# Shaping a nanobody against a bacterial putative oxidoreductase

The target is a putative oxidoreductase from bacteria: MADPDPFRPLAGRRALVTGASSGIGRAIAEILAGAGAAVVVSARRAERLETVVSGIEAAGGIAHAAPADAADNAAVDALWTTATAALGGLPDLVVANAGRGLQGGVLSSDEAAWEEMTRLNVLGAMHLMRVAAEALRAVHDGPSDDVPRDLFVIGSVVGTNVSPFSGVYGATKFAVEAAAEALRREVGKSGVRVTTIKPGIVASEFQEVAGYDHENFGQVIEKFGAMLDPEDVARCIRFVASQPANVHVNTLTVRPVGQDYP

The starting nanobody, numbered sequentially like the target: QVQLQESGGGLVQPGGSLTLSCAASGYPLALYVMGWFRQAPGKENEGVAAISYSGRRKTYADSVKGRFTISRDNAKDTVYLRMNSLKPEDTAIYYCASGNYYSLRRPDYDYWGQGTQVTVSS

This is the structural model for those sequences.
């Protein structure tokens, strides 16, 4: 069997990326398309998605926009149907990236935001994983099936380490990462790879965190130096997805080298 | 809101060198991807160079590769464009821009400076 094109290692893959209008999600969509995948990009605001699609198309890639609220299970069901139609087949490379941050701990964070964040970061992500995993495991056709099928969950280093600055947000990342590990064990024998990517500090992440403090942000930059670019995370996904179907990198932590904790 | 101010433009002979600076205020520069764009008379605005948040990734238009270097100093909230081996075709108004996504495409940039004129002529 001939090896895949090293410049387009994901040719023929059908990708769905949520939270894809900016930051890590957009970088993932761009890098997957550059590697040969056809990509559906999803987020709430349609006009930002059109910019992403135009950029991918200008670079010679294939992309489609599908606006949806990732916190709404009915919208996720509709998104799956729309993405399947646009891609001409089931999305076999799904990235659950939609989420939001929240600064503060149990005593200090804005409790009014807890339900929405938990709905988005945990329950919406779990529903997307369920929909994708049910569809993808059903088409696995036994030991000779060498088609890779991937579900990525964008976690965080604060899904393993209690954050001193965003403990309630961190709790949602603990929860979704536990669910991803449970799912990995449920569907691995059905040829579905469930992978958790755990980024450290990413430059674009701070613009999405509610409760942002301008002075604290300057202190973070001085303390840790260089942060990750969103593309640093995206390359990890390309690497994992490019592995032969039997090879599964279950979990990948990626930090700026100077970030010792979390 | 971030505000951007370019400086360092001027008149230079072909083959000469010039360094543009872009000073940011209002928000830390490290929060932004930065780009340089230019608009020559009678031509559309085009991306010249872009640099990632960290400064580790840089990209250039084909017309300037090997001659132009983008860099950033996040501690000083400044981005630079060093232009060597200048050609008359490089004559343009040069704009600094900031955005949230690494690209040479104008729509990815939300905030723009006023521009600085670079003229390359004998």
């Amino acid at each position: 069997m001939a090896d895949p094109d090293p410049f387009r290692p994901l040719a023929g893959r059908r990708a769905l990326v949520t939270g894809a209008s900016s930051g890590i999600g957009r970088a993932i969509a761009e890098i997957l398309a550059g590697a040969g995948a056809a990509v559906v990009v999803s987020a709430r605001r349609a006009e930002r998605l059109e910019t992403v699609v135009s950029g991918i198309e200008a670079a010679g890639g294939i992309a489609h926009a599908a606006p949806a609220d990732a916190a709404d299970n009915a919208a996720v069901d509709a998104l799956w149907t729309t993405a399947t139609a646009a891609l001409g087949g089931l999305p076999d490379l799904v990235v659950a990236n939609a989420g939001r941050g929240l600064q503060g701990g149990v005593l200090s964070s804005d409790e009014a935001a807890w339900e929405e964040m938990t709905r988005l970061n945990v329950l919406g992500a779990m529903h997307l994983m369920r929909v994708a995993a049910e569809a993808l495991r059903a088409v696995h056709d036994g030991p000779s099936d060498d088609v890779p099928r991937d579900l990525f969950v964008i976690g965080s280093v604060v899904g393993t380490n209690v954050s001193p600055f965003s403990g309630v947000y961190g709790a949602t990342k603990f929860a979704v990462e536990a669910a991803a590990e449970a799912l990995r064990r449920e569907v691995g024998k059905s040829g579905v790879r469930v992978t958790t990517i755990k980024p450290g500090i990413v430059a674009s992440e701070f613009q999405e965190v509610a409760g942002y403090d301008h002075e604290n942000f300057g202190q973070v930059i001085e303390k840790f130096g260089a942060m990750l670019d969103p593309e640093d995370v995206a390359r990890c996904i390309r690497f994992v997805a490019s592995q032969p179907a039997n090879v599964h990198v279950n979990t990948l932590t990626v930090r700026p080298v100077g970030q010792d904790y979390p | 809101q971030v505000q951007l101010q370019e400086s360092g433009g001027g008149l230079v002979q072909p083959g000469g060198s010039l360094t543009l600076s872009c000073a940011a205020s209002g928000y830390p520069l490290a929060l932004y991807v930065m780009g340089w764009f230019r608009q020559a008379p009678g031509k559309e605005n085009e991306g010249v160079a872009a640099i990632s948040y960290s400064g580790r990734r840089k990209t250039y238009a084909d017309s300037v590769k090997g001659r132009f270097t983008i860099s950033r100093d996040n501690a000083k909230d400044t981005v630079y464009l060093r232009m060597n081996s200048l050609k008359p075709e490089d004559t343009a108004i040069y704009y600094c821009a900031s955005g949230n996504y690494y690209s040479l495409r104008r729509p990815d940039y939300d905030y723009w400076g006023q521009g600085t004129q670079v003229t390359v002529s004998s």

All structures and effects on binding here are a computer model's judgments, and none is measured.

## CDR2 and the target surface around Asp229

Round 1 makes the edits S52H and Y53L in the starting design, our first baseline, and gives a poorer predicted binder. In the baseline, binder Ser52 hydrogen-bonds to target Asp229. Binder Tyr53 makes a backbone hydrogen bond to the same aspartate and rests against target Ala203, Ser204 and Pro230. The edited nanobody cannot be placed reliably, so there are no new contacts to explain the loss. The baseline stays.

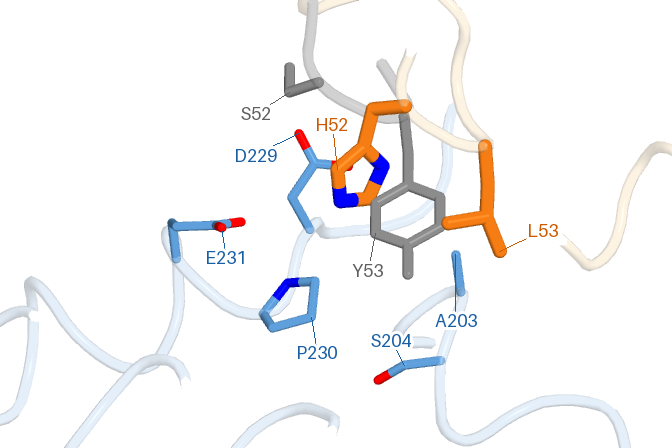
S52H and Y53L, with old side chains in gray, new ones in orange, and target Ala203, Ser204, Asp229, Pro230 and Glu231 in blue. Throughout, dashed lines are the polar contacts of just the one model drawn; the discussion ignores those that don't recur across predictions.

Round 2 introduces R56N and R57Y, and predicted affinity is far higher. Binder Arg56 forms salt bridges with target Asp229 and Asp232, and Arg57 with target Glu231, but both lie near the positive target Arg235. After the edits, Asn56 only grazes Asp229, while Tyr57 lies across Asp229, Glu231, Asp232 and Arg235 and hydrogen-bonds to Asp232. Relief of repulsion and the broad surface of a neutral ring may together outweigh the lost salt bridges. Both edits enter the baseline.

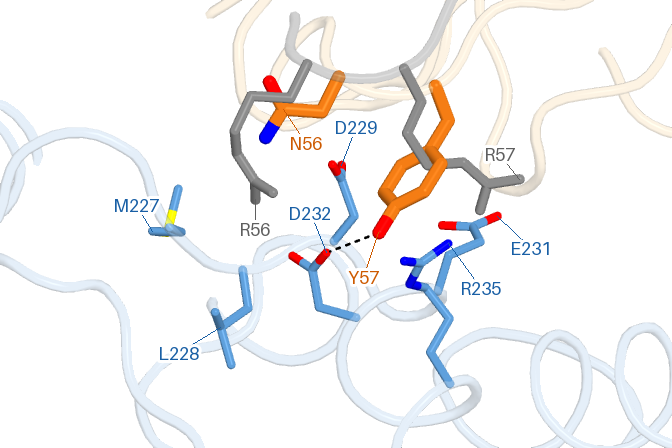
R56N and R57Y beside target Asp229, Glu231, Asp232 and Arg235.

Round 3, S54Y with N56Y, is predicted to diminish binding greatly. Binder Ser54 hydrogen-bonds to target Asp229 through backbone and side chain, whereas Tyr54 leans on target Ala226 and Met227 instead. Position 56 remains marginal. Losing the hold on Asp229 is the likely cost, and new hydrogen bonds from binder Tyr101 to target Arg26, Ala27 and Glu30 do not make up for it. Neither edit is kept.

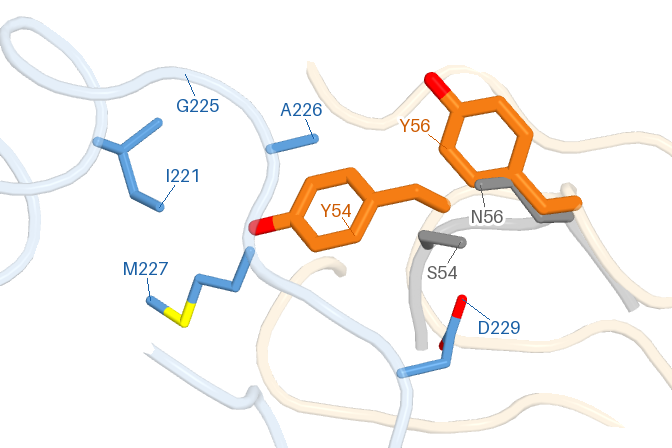
S54Y and N56Y near target Ala226, Met227 and Asp229.

## The CDR1 and CDR3 contacts

Round 4 tries Y27H and A30M, leaving predicted affinity about the same. Binder Tyr27 rests on target Tyr212, which His27 hardly reaches. Meanwhile, Met30 settles against target Ile221 and Met227, where Ala30 only skims target Ala203 and Phe217. The loss and the gain may cancel, or neither may matter much. The baseline is unchanged.

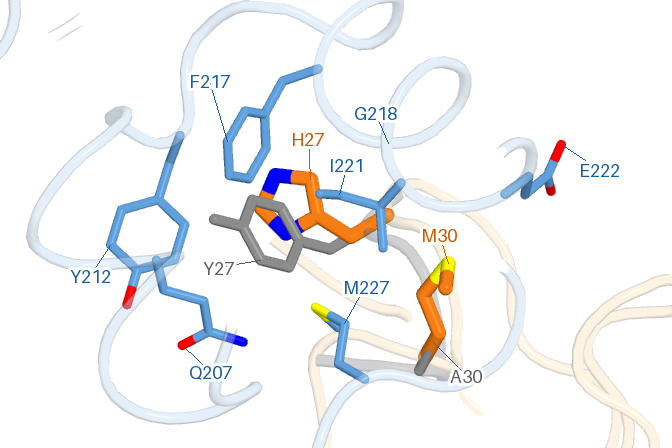
Y27H and A30M among target Tyr212, Phe217, Ile221 and Met227.

Round 5 combines Y32L and Y101F, and the design is predicted to bind more tightly. Binder position 32 has no persistent target contact with either side chain. Phe101 lies against target Arg26, Ala27 and Glu30 just as Tyr101 does, so the hydroxyl appears dispensable. Elsewhere, binder Leu31 gains contact with target Met227. These small differences do not clearly explain the improvement or assign it to either edit. Both are carried forward.

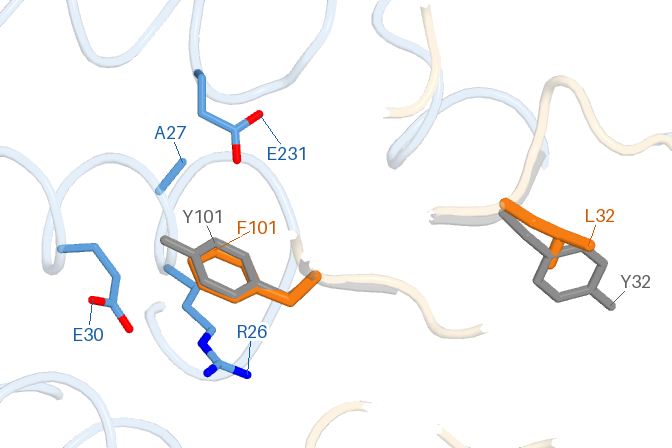
Y32L and Y101F, shown with target Arg26, Ala27, Glu30 and Glu231.

Round 6 brings Y102N and P107V and yields a better predicted binder. Binder Tyr102 simply rests against target Glu231, while Asn102 hydrogen-bonds to it, an amide being a good donor to a carboxylate. Position 107 brushes target Thr51 before and after. In addition, binder Ala30 closes on target Phe217, binder Ser52 sits more snugly on target Asp229, and binder Arg105 gains a hydrogen bond to the target's Ser54. The bond to Glu231 plausibly helps, although the edits are not tested separately. Both join the baseline.

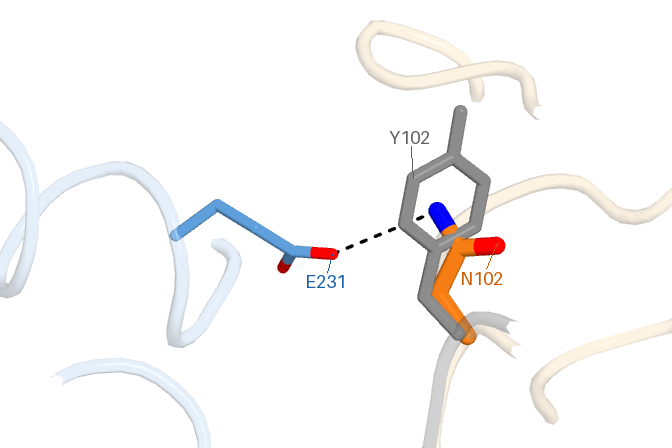
Y102N next to target Glu231.

## The CDR2 serines and the charged residues of CDR3

Round 7 pairs G26L with S52F, and predicted affinity is much lower. Binder position 26 makes no lasting target contact in either form. Phe52 lies against target Asp229 and Pro230 but cannot supply the serine's hydrogen bond to Asp229. Binder Asn102 also loses its bond to target Glu231, and binder Arg105 its contact with target Gly55. A bulky ring here may disturb the fit of the neighbouring loop. The edits are dropped.

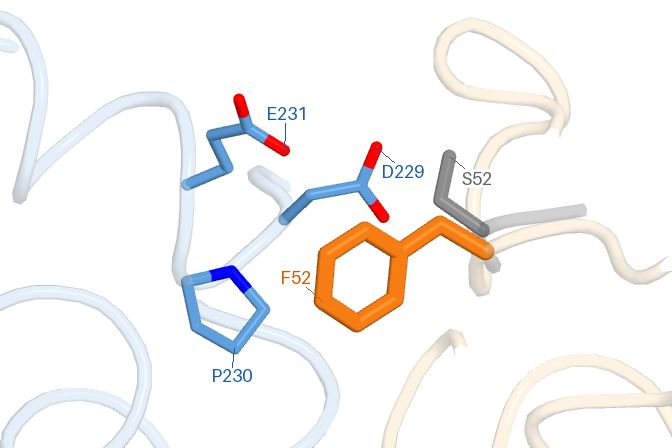
S52F beside target Asp229, Pro230 and Glu231.

Round 8 tests S52I and F101Y, giving a design far less likely to bind, by the model. Ile52 contacts target Asp229 and Glu231 without a hydrogen bond. Around it, binder Tyr53 loses its backbone bond to Asp229, and binder Tyr57 no longer lies against target Glu231 and Asp232. Tyr101 keeps target Arg26 and Glu30 but loses Ala27. The branched isoleucine probably crowds CDR2, though the return to tyrosine may contribute. The baseline stands.

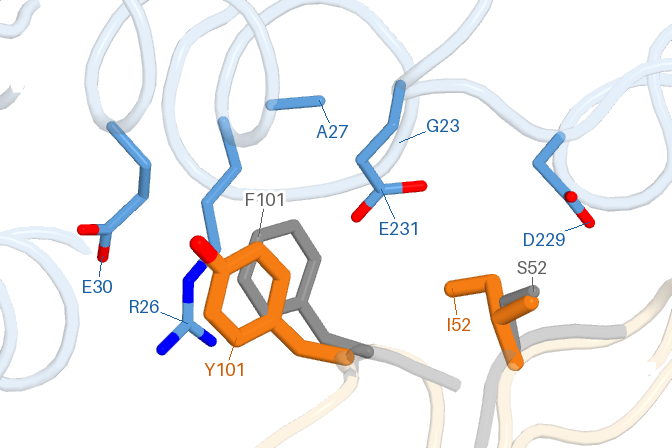
S52I and F101Y with target Arg26, Ala27, Glu30, Asp229 and Glu231.

Round 9 makes S52R and D108Y, and the result is a far poorer predicted binder. The edits remove the serine that bonds to target Asp229 and the aspartate that forms a salt bridge with target Arg26. Arginine might seem a natural partner for Asp229, but the model finds no dependable arrangement for this complex, so the cause stays open. Neither edit is retained.

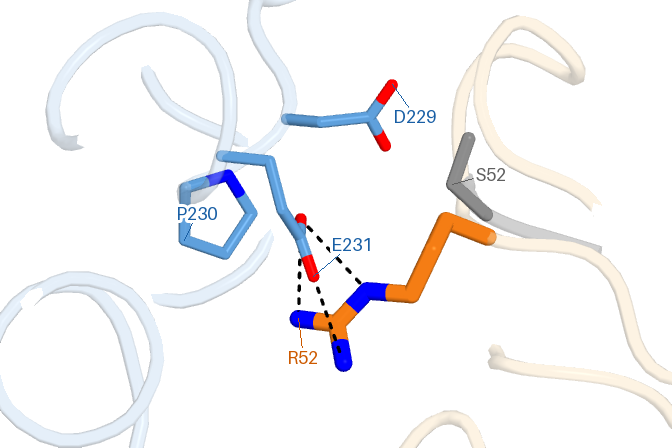
S52R shown with target Asp229, Pro230 and Glu231.

In round 10, with S54R and R105H, the nanobody is predicted to bind much more weakly. Binder Arg54 keeps the backbone bond to target Asp229 and reaches target Ala226, but the side-chain bond is gone. In the baseline, binder Arg105 hydrogen-bonds to the target's Thr51 backbone and Ser54, and lies along its Ser54 and Gly55. The shorter His105 retains only Gly55. Lost hydrogen bonds in both loops probably outweigh a new contact between binder Tyr27 and target His214. Both edits are discarded.

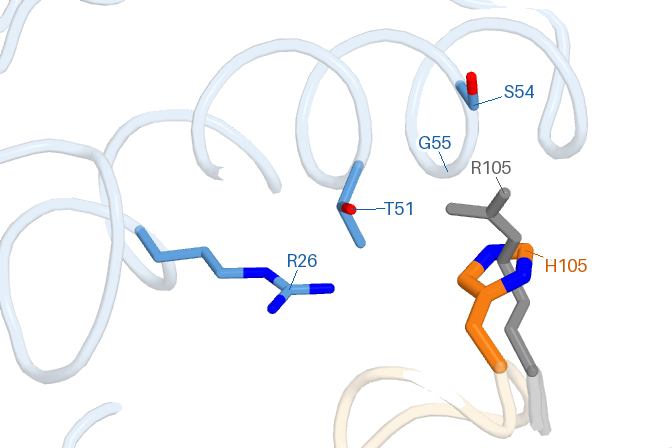
R105H near target Arg26, Thr51, Ser54 and Gly55.

Round 11, Y57Q with D108L, sharply lowers predicted affinity. Binder Tyr57 covers target Asp229, Glu231, Asp232 and Arg235, and in this baseline hydrogen-bonds to both Asp232 and Arg235. Gln57 makes only glancing contact with that patch. Leu108 trades the salt bridge to target Arg26 for contact with target Thr51, and binder Asn102 loses its bond to Glu231. Losing the ring, the charge or both could account for the result. The baseline remains.

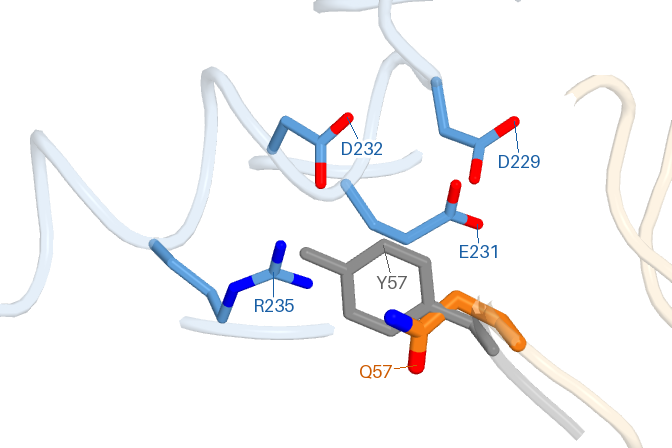
Y57Q beside target Asp229, Glu231, Asp232 and Arg235.

Round 12 applies P28T and R105L and is predicted to diminish binding severely. Binder Pro28 nestles against target Tyr212, His214 and Phe217, of which Thr28 keeps only Phe217. Leu105 finds no stable contact, and the nanobody shifts on the target. Proline's ring seems to suit this aromatic patch. As in round 10, any relief from removing binder Arg105 from the vicinity of the like-charged target Arg26 appears too small to offset the losses. The edits are set aside.

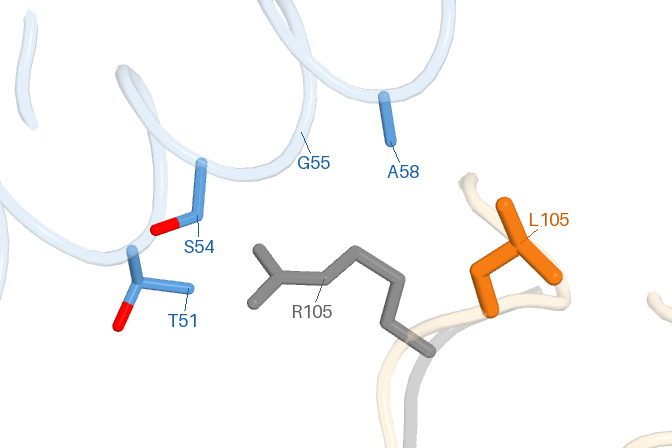
R105L with target Thr51, Ser54, Gly55 and Ala58.

## Aromatic and nonpolar contacts across the loops

Round 13 introduces Y27M and Y57E, making a poorer predicted binder. Binder position 27 merely exchanges faint contacts with target Gln207 and Tyr212 for a faint one with His214. Glu57 forms a salt bridge with target Arg235 and contacts Glu231, but sits near the negative Asp232. This mirrors the original Arg57: on a patch of mixed charge, either sign meets both a partner and a repelling neighbour, which may be why tyrosine fares better. Neither edit is adopted.

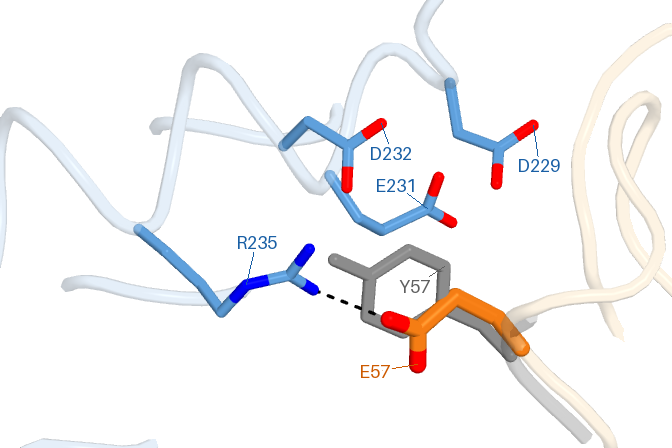
Y57E among target Asp229, Glu231, Asp232 and Arg235.

Round 14 tries G26D and L31H, and predicted affinity is lower. Binder position 26 again has no regular partner. Leu31 sits among target Phe206, Tyr212 and Phe217. His31 keeps both phenylalanines but exchanges Tyr212 for target Gln207 and Met227. The aromatic cluster may prefer a nonpolar leucine to a polar ring, although an indirect effect of replacing glycine cannot be excluded. The baseline is kept.

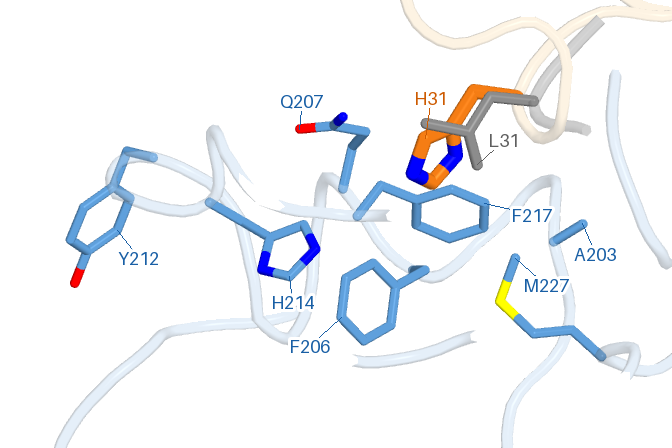
L31H near target Phe206, Gln207, Tyr212, Phe217 and Met227.

Round 15 combines A30F and Y53I, and the design is predicted to bind more weakly. Phe30 adds target Ile221 to the alanine's contact with Phe217, but binder Pro28 loses its own contact with Phe217. Ile53 preserves the backbone bond to target Asp229 and the contact with Ala203 while giving up Ser204 and Pro230. Crowding at position 30 and reduced coverage at 53 are both plausible costs. Both edits are left behind.

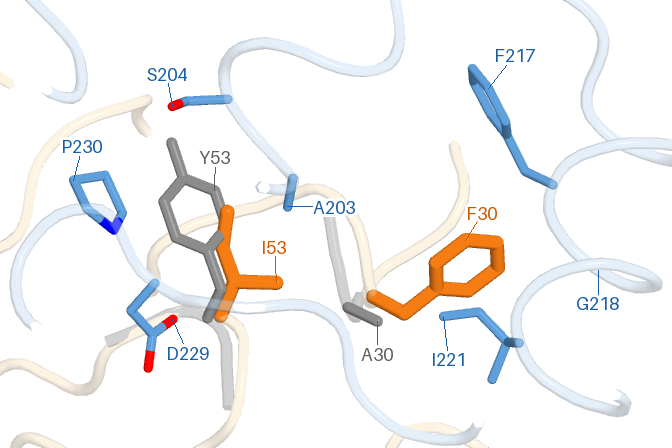
A30F and Y53I with target Ala203, Ser204, Phe217, Ile221, Asp229 and Pro230.

Round 16, S52Y with R105S, leaves the nanobody less likely to bind, by the model. Tyr52 spreads over target Asp229, Pro230 and Glu231, yet its hydroxyl does not reproduce the serine's hydrogen bond. Ser105 makes no consistent target contact, and binder Asn102 again loses its bond to Glu231. It seems that position 52 needs a short side chain and position 105 a long one. The baseline holds.

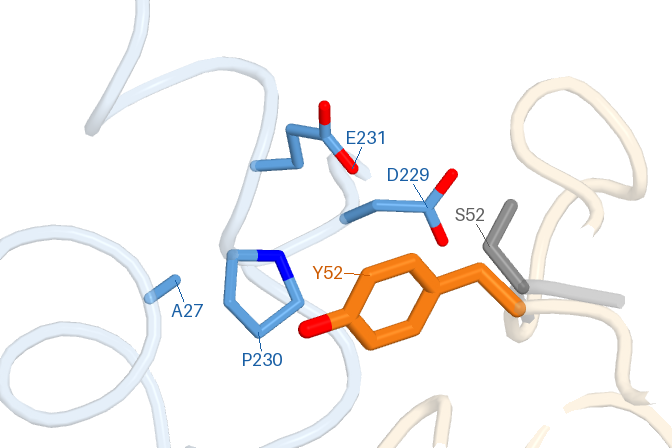
S52Y beside target Ala27, Asp229, Pro230 and Glu231.

Round 17 makes N56Y and F101H, with predicted affinity essentially unchanged. Tyr56 only skims target Asp229 and Arg235. His101 loses the phenylalanine's contact with target Ala27 but stays against Arg26 and Glu30 and hydrogen-bonds to them, perhaps an even trade. Since N56Y is tolerated here, S54Y becomes the likelier cause of the loss in round 3. Neither edit is carried forward.

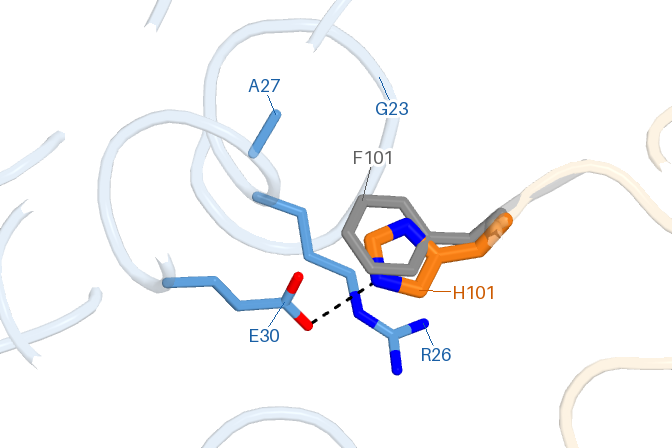
F101H near target Gly23, Arg26, Ala27 and Glu30.

## The interface as a whole

The best design overall is the baseline from round 6, carrying Y32L, R56N, R57Y, Y101F, Y102N and P107V. It is a far better predicted binder than the start, and its interface is modelled with confidence.

Its sequence is: QVQLQESGGGLVQPGGSLTLSCAASGYPLALLVMGWFRQAPGKENEGVAAISYSGNYKTYADSVKGRFTISRDNAKDTVYLRMNSLKPEDTAIYYCASGNFNSLRRVDYDYWGQGTQVTVSS

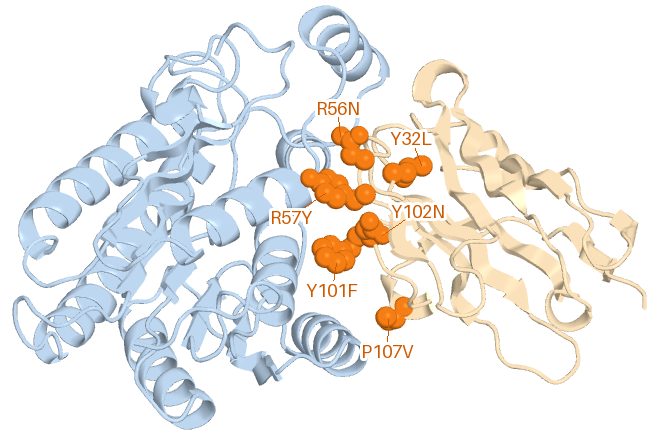
The whole final complex, with the target in pale blue, the binder in pale orange, and side chains that differ from the start as orange spheres.

Because every round changes two residues, preferences at single positions are inferences. The predictions favor a CDR2 built around target Asp229, with small hydrogen-bonding serines at binder positions 52 and 54. Every design with a larger residue at either site fares worse. Beside them, they favor Tyr53 against target Ala203, Ser204 and Pro230, and a neutral, hydrogen-bonding ring, Tyr57, over the mixed charges from target Asp229 to Arg235.

In CDR1, the predictions favor compact nonpolar residues, Pro28, Ala30 and Leu31, against the aromatic cluster around target Phe217. In CDR3, they favor phenylalanine or histidine at 101 against target Arg26 and Glu30, and Asn102 as a donor to target Glu231. The binder's long Arg105 reaches the target helix at Thr51 to Gly55, and its acidic Asp108 pairs with target Arg26. Binder position 56 is peripheral and appears to accept asparagine or tyrosine.

By these predictions, the things to avoid in the binder are bulk at 52 and 54, a charge of either sign at 57, polar replacements at 28 and 31, a shorter side chain at 105, and loss of the acid at 108.